Side-chain substitutions in a minibinder against lumazine synthase

The binder covers a surface of bacterial 6,7-dimethyl-8-ribityllumazine synthase where a helix runs beside a strand, with nonpolar side chains between them and lysines around the edge. It is a 64-residue minibinder that meets this surface with its first two helices.

Target sequence: MNNVLIVHTSWYENYISQMIKVSSKILNNDFKFSIAKAPGAIELAALAKNKLSKNDFVGVIFMGIIIRGETSHYDLVTQETFRSIGSLAENYCDIAIINNVLCVENEKQLIERLEKNTKNNTNALINLIDEKSD

Starting binder sequence: DIDAEIEEELSLARKWRAEAQAEGPLTDEERQDISQIIKQALENAEDDGGSPEIIAETRALLAQ

Structure prediction before any mutation:
Amino acid sequence: MNNVLIVHTSWYENYISQMIKVSSKILNNDFKFSIAKAPGAIELAALAKNKLSKNDFVGVIFMGIIIRGETSHYDLVTQETFRSIGSLAENYCDIAIINNVLCVENEKQLIERLEKNTKNNTNALINLIDEKSD
Amino acid sequence: DIDAEIEEELSLARKWRAEAQAEGPLTDEERQDISQIIKQALENAEDDGGSPEIIAETRALLAQ
């Protein structure tokens, strides 16, 4: 069975749990998955690289939440998170890598977007896995 | 540490079960979803060399 890695942050755990639930329901039909927990968004890509060096995965989805009003240095954290995930995706080009780190202005936006964005990104992961498996 | 990774997966399953039970008796779908997460954890523990203790804990949780 094709194995997918979920790498998530430790902040906003109740919302992260909801993301994982949404994604796992979609993945359970066709994929086995494993879960890794990082301290924060900046650590996501490096943790994923560590896990990729130890096991075979066909795909990785990152899950995190960065809220501007609650994150000091919001722009720097967001930029480095996306830079490092992008670098990982280019270096592991045979693996489908999808970024579901939500960068929002406030908790209301997070609540409004969480389920839809996570569903869309999980489906994108599956489509990208399919595209790369040929 | 394989056991620590498995324990995080079990913690998620326990959280989902507790949340669902707070809403009332588990539906069939909820039971299957929770059971599947625990089965994934068991498979990971067996494949990745989890301790006998974490495997036993995982099986006990699955039986609930």
């Amino acid at each position: 069975m094709n194995n997918v890695l979920i790498v998530h942050t430790s902040w906003y755990e109740n919302y992260i749990s909801q993301m994982i639930k949404v994604s796992s329901k979609i993945l359970n039909n066709d994929f086995k998955f494993s879960i890794a927990k990082a301290p924060g968004a900046i650590e996501l890509a490096a943790l994923a690289k560590n896990k990729l060096s130890k096991n075979d995965f066909v795909g990785v989805i990152f899950m995190g939440i960065i809220i501007r009003g609650e994150t000091s240095h919001y722009d720097l954290v967001t930029q480095e998170t996306f830079r490092s995930i992008g670098s990982l995706a280019e270096n592991y080009c045979d693996i489908a890598i999808i970024n579901n780190v939500l960068c929002v202005e406030n908790e209301k936006q997070l609540i409004e977007r969480l389920e839809k964005n996570t569903k869309n990104n999980t489906n994108a992961l599956i489509n990208l896995i399919d595209e790369k498996s040929d | 540490d394989i056991d620590a990774e498995i324990e995080e997966e079990l913690s998620l399953a326990r959280k989902w079960r507790a949340e669902a039970q707070a809403e009332g008796p588990l539906t069939d779908e909820e039971r299957q979803d929770i059971s599947q997460i625990i089965k994934q954890a068991l498979e990971n523990a067996e494949d990745d060399g989890g301790s006998p203790e974490i495997i036993a804990e995982t099986r006990a949780l699955l039986a609930q």

All structures and effects described here come from computation, with no experiment behind them. Each round makes one substitution in the current lead, the best design so far, and is judged against it.

Q: Round 1 makes W16→L in helix 1 of the starting binder. How does it fare?

A: It ranks lower. The binder's W16 hydrogen-bonds to target S17 and lies against I20 and K21. Leucine is smaller and has no side-chain donor, which may explain the loss, but the variant cannot be placed reliably on the target.

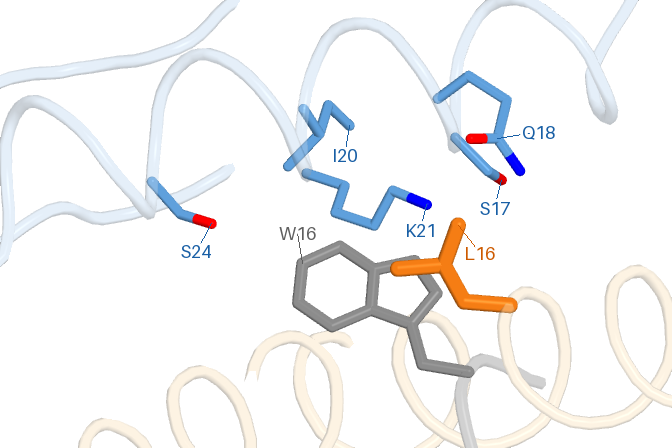
W16→L, with the old side chain in gray, the new one in orange, and target residues including S17, I20 and K21 in blue. The close-ups each come from a single predicted structure, whose polar contacts are dashed; a bond that most other predictions lack is treated as absent in the text.

Q: Round 2 tries W16→F. What does a different aromatic ring do?

A: The predicted effect is negative. Phenylalanine offers less surface than tryptophan and lacks the ring NH to bond with target S17. Either could matter, though the modelled pose is too uncertain to tell.

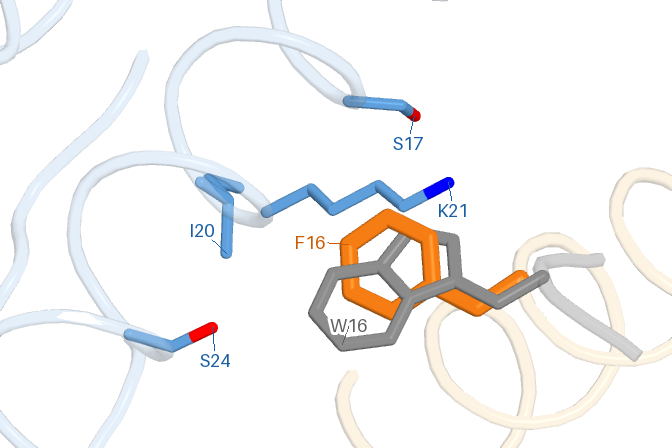
W16→F beside target S17, I20, K21 and S24.

Q: What follows from I37→Q, in the binder's helix 2, in round 3?

A: It is predicted to destabilize the complex. Isoleucine rests against target F33, and a polar amide is probably a poorer partner for that ring. The glutamine's own contacts cannot be assigned with confidence.

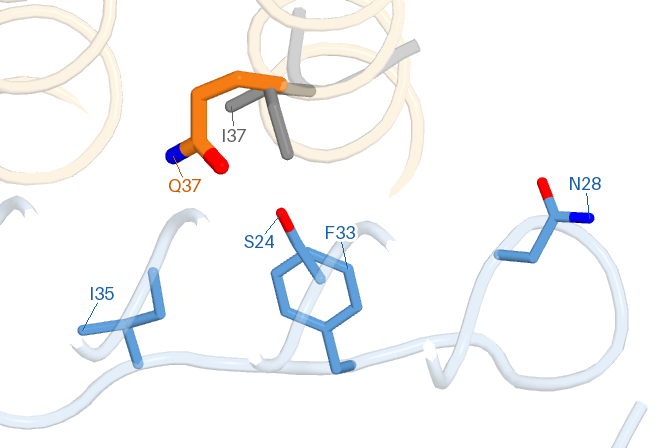
I37→Q near target S24, F33 and I35.

Q: Round 4 lengthens an acid in helix 2 with D33→E. What is the effect?

A: The design ranks about the same and is not kept. The binder's D33 leans on target K25 and forms a salt bridge with it. Glutamate preserves the charge, but there is no dependable structure to show whether the pairing survives.

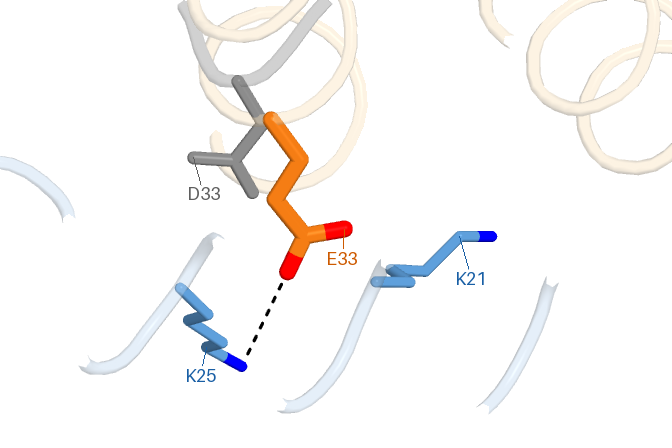
D33→E with target K21 and K25.

Q: Round 5 reverses a charge in helix 1 with E5→R. How does it rank?

A: About level, so the starting design remains the current lead. The binder's E5 forms a salt bridge with target K51, which arginine cannot reproduce. The variant's placement is uncertain, and the known contacts do not explain this tolerance.

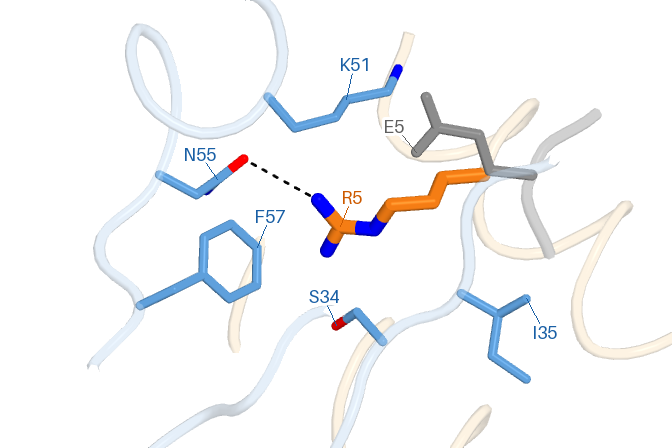
E5→R near target I35, K51 and N55.

Q: In round 6, what comes of I37→F in helix 2?

A: The modelled interface improves greatly, and this becomes the current lead. Where isoleucine touches only target F33, phenylalanine also reaches S24 on the target's helix and I35 on its strand. The larger, flat side chain appears to fill the space between them and bury more nonpolar surface.

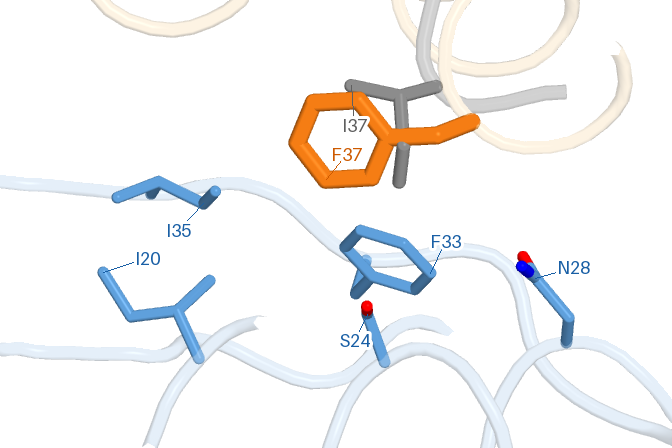
I37→F among target I20, S24, F33 and I35.

Q: Round 7 makes W16→F again, now with F37 in the binder. What happens?

A: The predicted effect is neutral, and W16 stays. Phenylalanine sits against target S17 and K21, giving up the hydrogen bond to S17 and the contact with I20. Meanwhile the binder's F37 picks up target I20, and its E19 pairs with target K21. These gains may offset a substitution that ranks lower in the starting background.

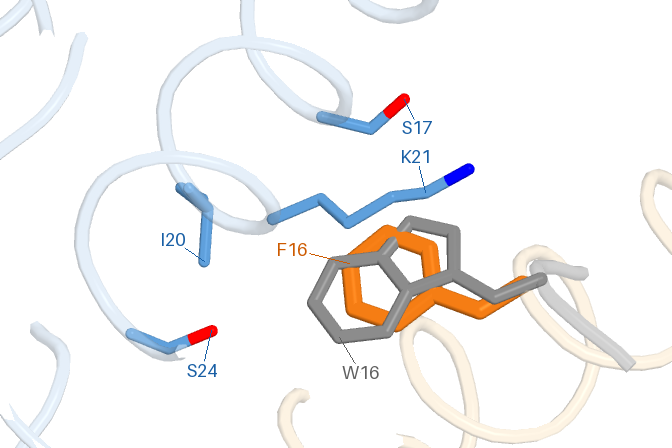
W16→F with target S17, I20 and K21.

Q: Round 8 shortens an amide in helix 2 with Q40→N. How does the complex respond?

A: The substitution is predicted to stabilize it greatly and is carried forward. In the preceding lead, Q40 merely rests on target F33, whereas asparagine also hydrogen-bonds to that residue's backbone. The shorter chain seems to hold its amide at a suitable distance from the strand. Elsewhere, binder F37 gains target I20 and binder E19 forms a salt bridge with target K21. The binder's W16 trades its links to target S17 and I20 for contact with K25, and its K15 leaves target S17.

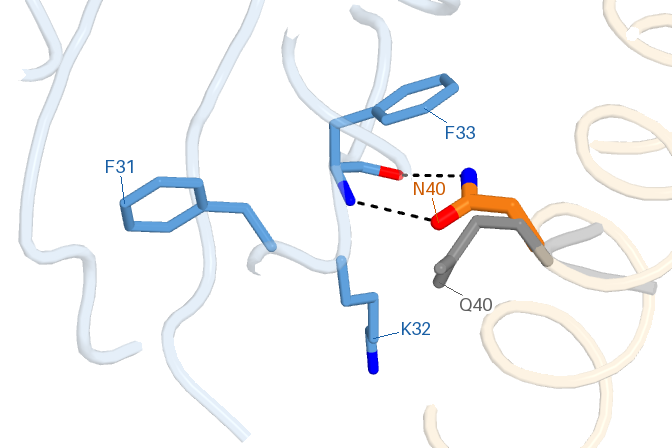
Q40→N alongside target F31, K32 and F33.

Q: What does L12→V, in helix 1, do in round 9?

A: The modelled interface deteriorates. Leucine spans target S17 and I20, while the shorter valine reaches only I20. Binder F37 also loses target I35, although binder E8 gains a hydrogen bond to target H8. Looser packing is a likely cause, and valine's weaker preference for helices may contribute.

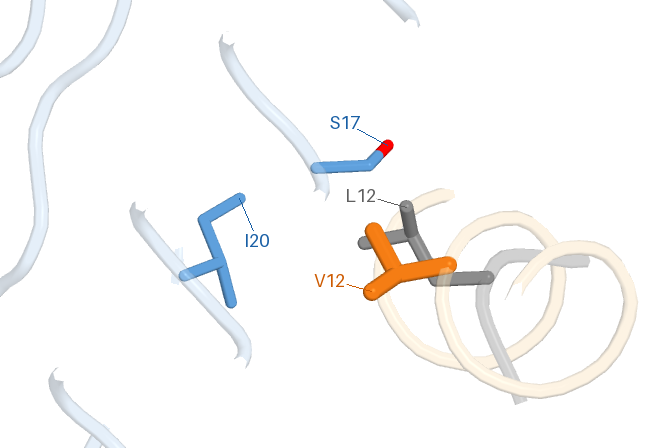
L12→V next to target S17 and I20.

Q: Round 10 puts a polar ring at the same position with L12→H. How does it compare?

A: It ranks about level with the current lead, which keeps L12. Histidine leaves target S17 but retains I20, adds contact with H8 and I35, and hydrogen-bonds to H8. Binder E8 settles against target K37, and binder E9 bonds to the backbone of target I35. The cost of partly burying a polar ring may cancel these additions.

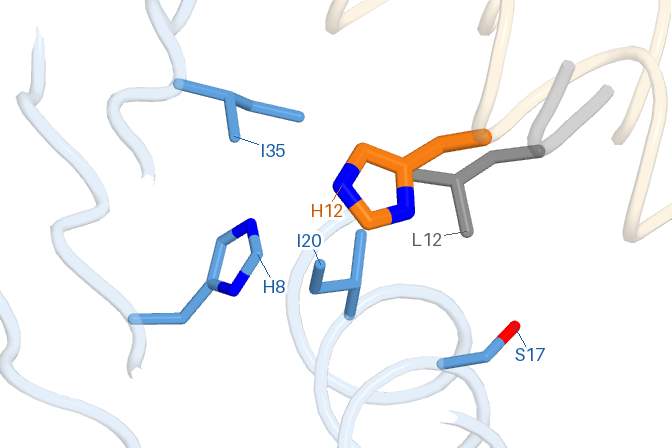
L12→H amid target H8, S17, I20 and I35.

Q: Round 11 adds a hydroxyl to the binder with F37→Y. What results?

A: The modelled interface neither improves nor deteriorates, and phenylalanine is retained. Tyrosine keeps target F33 and I35 but loses I20 and S24, while binder L12 gains target K21. An aromatic ring against the strand may be what matters most here.

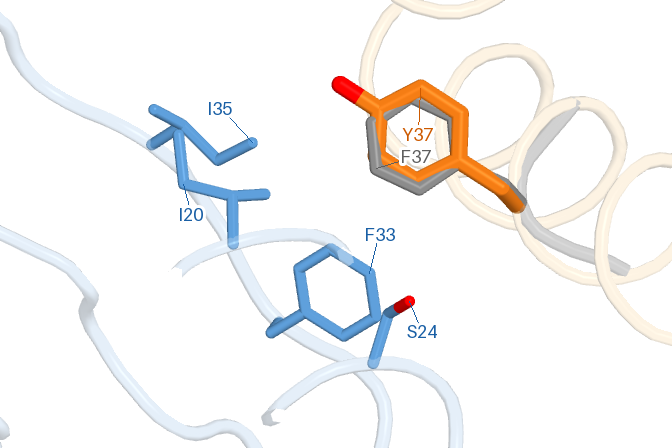
F37→Y with target I20, S24, F33 and I35.

Q: How does removing a charge from helix 1, with K15→Q, play out in round 12?

A: The ranking is essentially unchanged, so K15 stays. Lysine hydrogen-bonds to target N14, whereas glutamine only grazes N14 and S17. That bond therefore seems to contribute little.

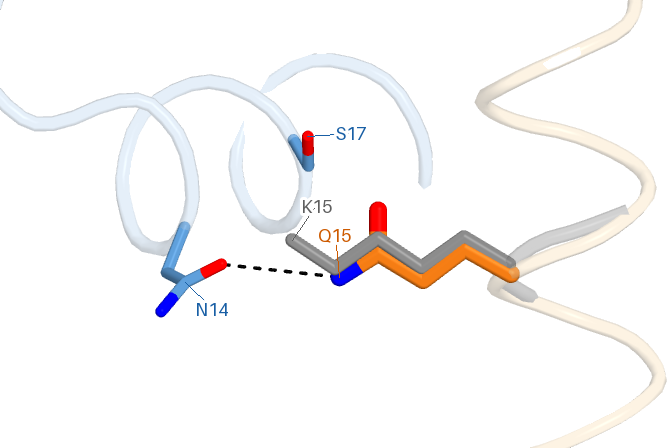
K15→Q beside target N14 and S17.

Q: Round 13 swaps an amide for an acid in helix 2, N40→E. What is the predicted effect?

A: It is strongly negative. Glutamate still touches target F33, but the backbone hydrogen bond disappears, plausibly because a longer side chain with no donor cannot replace asparagine's amide. The binder's W16, E19 and F37 also lose target K25, K21 and I20, respectively. Binder K15 gains packing against target N14 and S17, and binder W16 bonds to S17 again, without making up the difference.

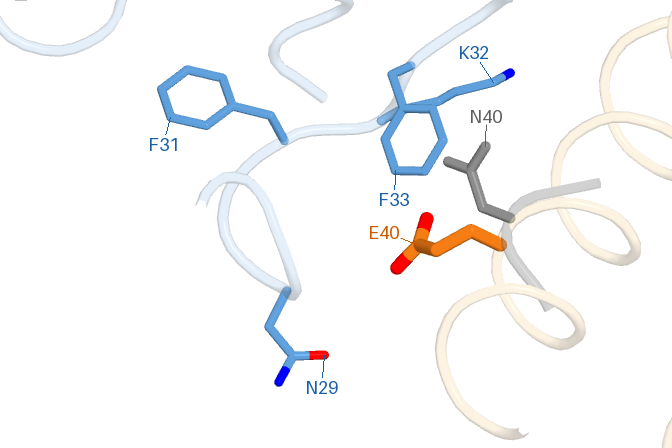
N40→E near target F31, K32 and F33.

Q: Round 14 shortens an acid in helix 1 with E19→D. Where does it rank?

A: Roughly where the current lead does, and it is not adopted. Aspartate only brushes target K21, losing glutamate's salt bridge, while binder K15 gains packing against target N14. The ion pair appears dispensable, as is common for charges exposed to water.

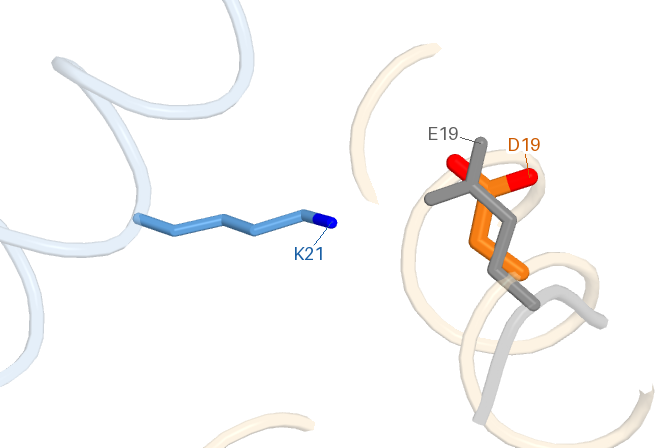
E19→D opposite target K21.

Q: What happens in round 15, when F37→M puts a flexible chain in place of the binder's ring?

A: The design ranks lower. Methionine keeps target F33 but misses I20, S24 and I35, which suggests that this site needs breadth as well as nonpolar character. Helix 1 contacts shift too: binder E8 and W16 lose target K37 and K25, respectively, while binder K15 packs against target N14 and S17 and binder W16 bonds to S17.

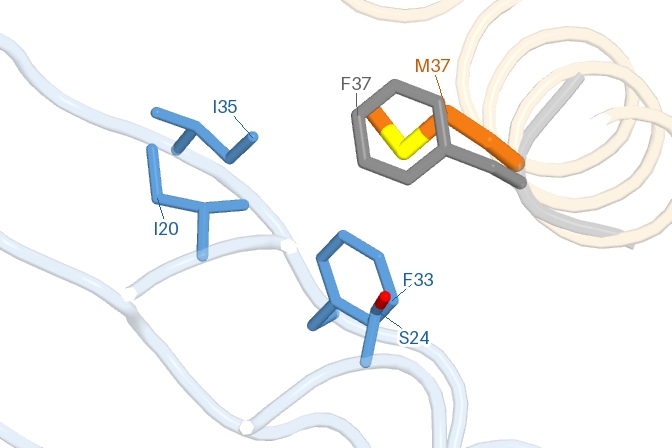
F37→M among target I20, S24, F33 and I35.

Q: Round 16 makes a helix 1 position nonpolar with E5→L. How does it fare?

A: It is predicted to destabilize the complex. The salt bridge to target K51 is gone, and leucine makes only glancing contact with I35 and K51. Since arginine is tolerated here in the starting design, the lost charge pairing may not be the whole reason. The position may simply prefer a polar side chain.

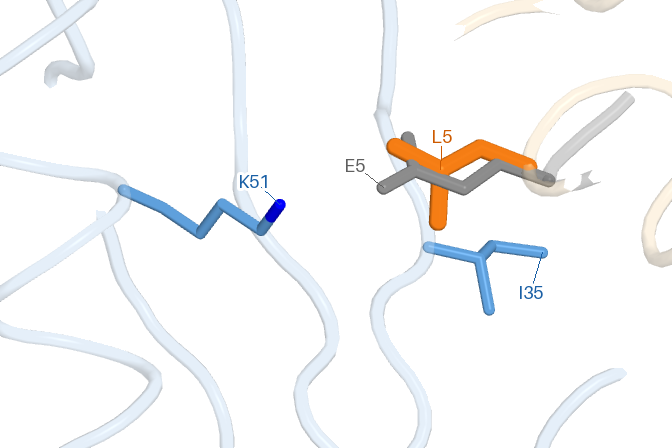
E5→L beside target I35 and K51.

Q: In round 17, N40→A leaves a methyl group at this helix 2 position. What follows?

A: The modelled interface deteriorates sharply. Alanine touches target F33, but its side chain cannot bond to the backbone. Binder E8 and E19 lose their salt bridges, binder W16 moves from target K25 to I20, and binder K15 packs against target N14 and S17. Small size alone does not seem to account for asparagine's advantage.

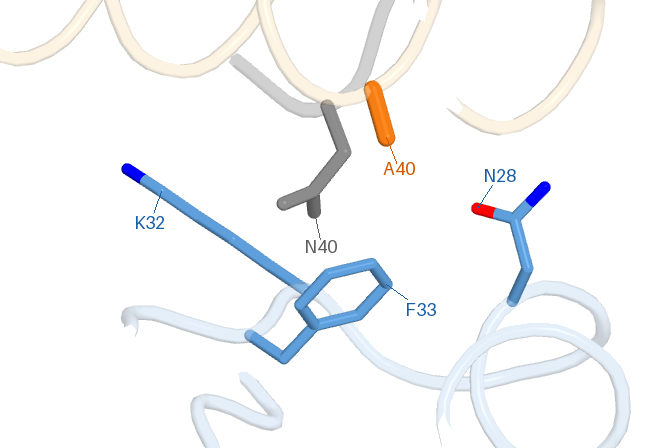
N40→A with target N28, K32 and F33.

Q: Round 18 tries a longer nonpolar chain there, N40→M. How does it compare?

A: It ranks far lower. Methionine likewise contacts target F33 without the hydrogen bond, and the surrounding contacts shift just as they do with glutamate. Acidic, small and long nonpolar replacements all fall well behind, pointing to the backbone bond as the likely common factor.

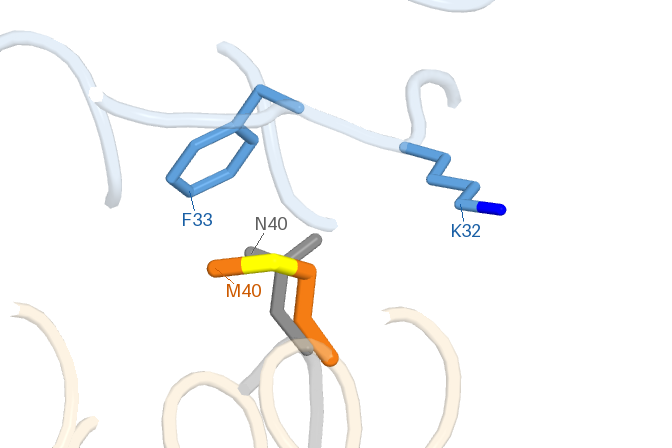
N40→M next to target K32 and F33.

Q: Round 19 exchanges an acid for an aromatic ring in helix 1, E8→Y. What is the outcome?

A: The predicted effect is positive, and the substitution is kept. Glutamate's salt bridge with target K37 gives way to tyrosine packing against target H8 and I35, with a hydrogen bond to H8. Covering this surface while satisfying a polar group probably outweighs the ion pair. Binder W16 returns to target S17 and I20 and leaves K25, and binder K15 gains target S17. The binder's E9 and E19 lose target I35 and K21, respectively.

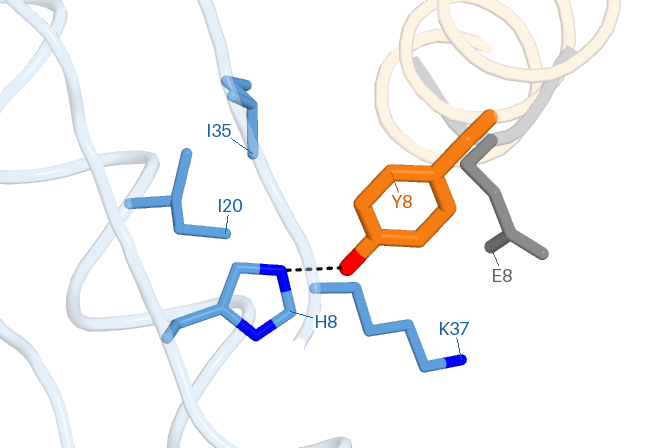
E8→Y near target H8, I35 and K37.

The best design overall combines I37→F, Q40→N and E8→Y. It ranks far higher than the start, and its interface is predicted with confidence.

Final binder sequence: DIDAEIEYELSLARKWRAEAQAEGPLTDEERQDISQFIKNALENAEDDGGSPEIIAETRALLAQ

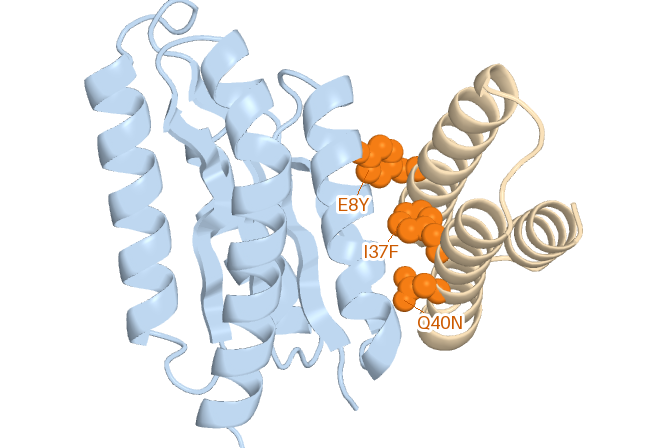
The whole final complex, with the target in pale blue, the binder in pale orange, and the substituted side chains Y8, F37 and N40 as orange spheres.

The predictions favor a binder anchored on the target's strand around F33 and I35. Binder position 37 does best with an aromatic ring, phenylalanine or tyrosine, and less well with isoleucine, methionine or glutamine. Position 40 is the most selective of those tried. It calls for asparagine bonded to the backbone of target F33, with glutamine, glutamate, alanine and methionine all far behind.

On the binder's helix 1, the predictions favor tyrosine at position 8, against target H8 and I35, and a side chain with the reach of leucine or histidine at position 12, over target I20. Tryptophan suits position 16, where phenylalanine matches it only once the binder carries F37. Leucine at position 16, valine at 12 and leucine in place of a polar residue at 5 are best avoided. The charged binder positions 15, 19 and 33 each tolerate the mild substitution tried, so predicted binding appears to depend less on their exact side chains than on aromatic packing and a well-placed hydrogen bond to the target's backbone.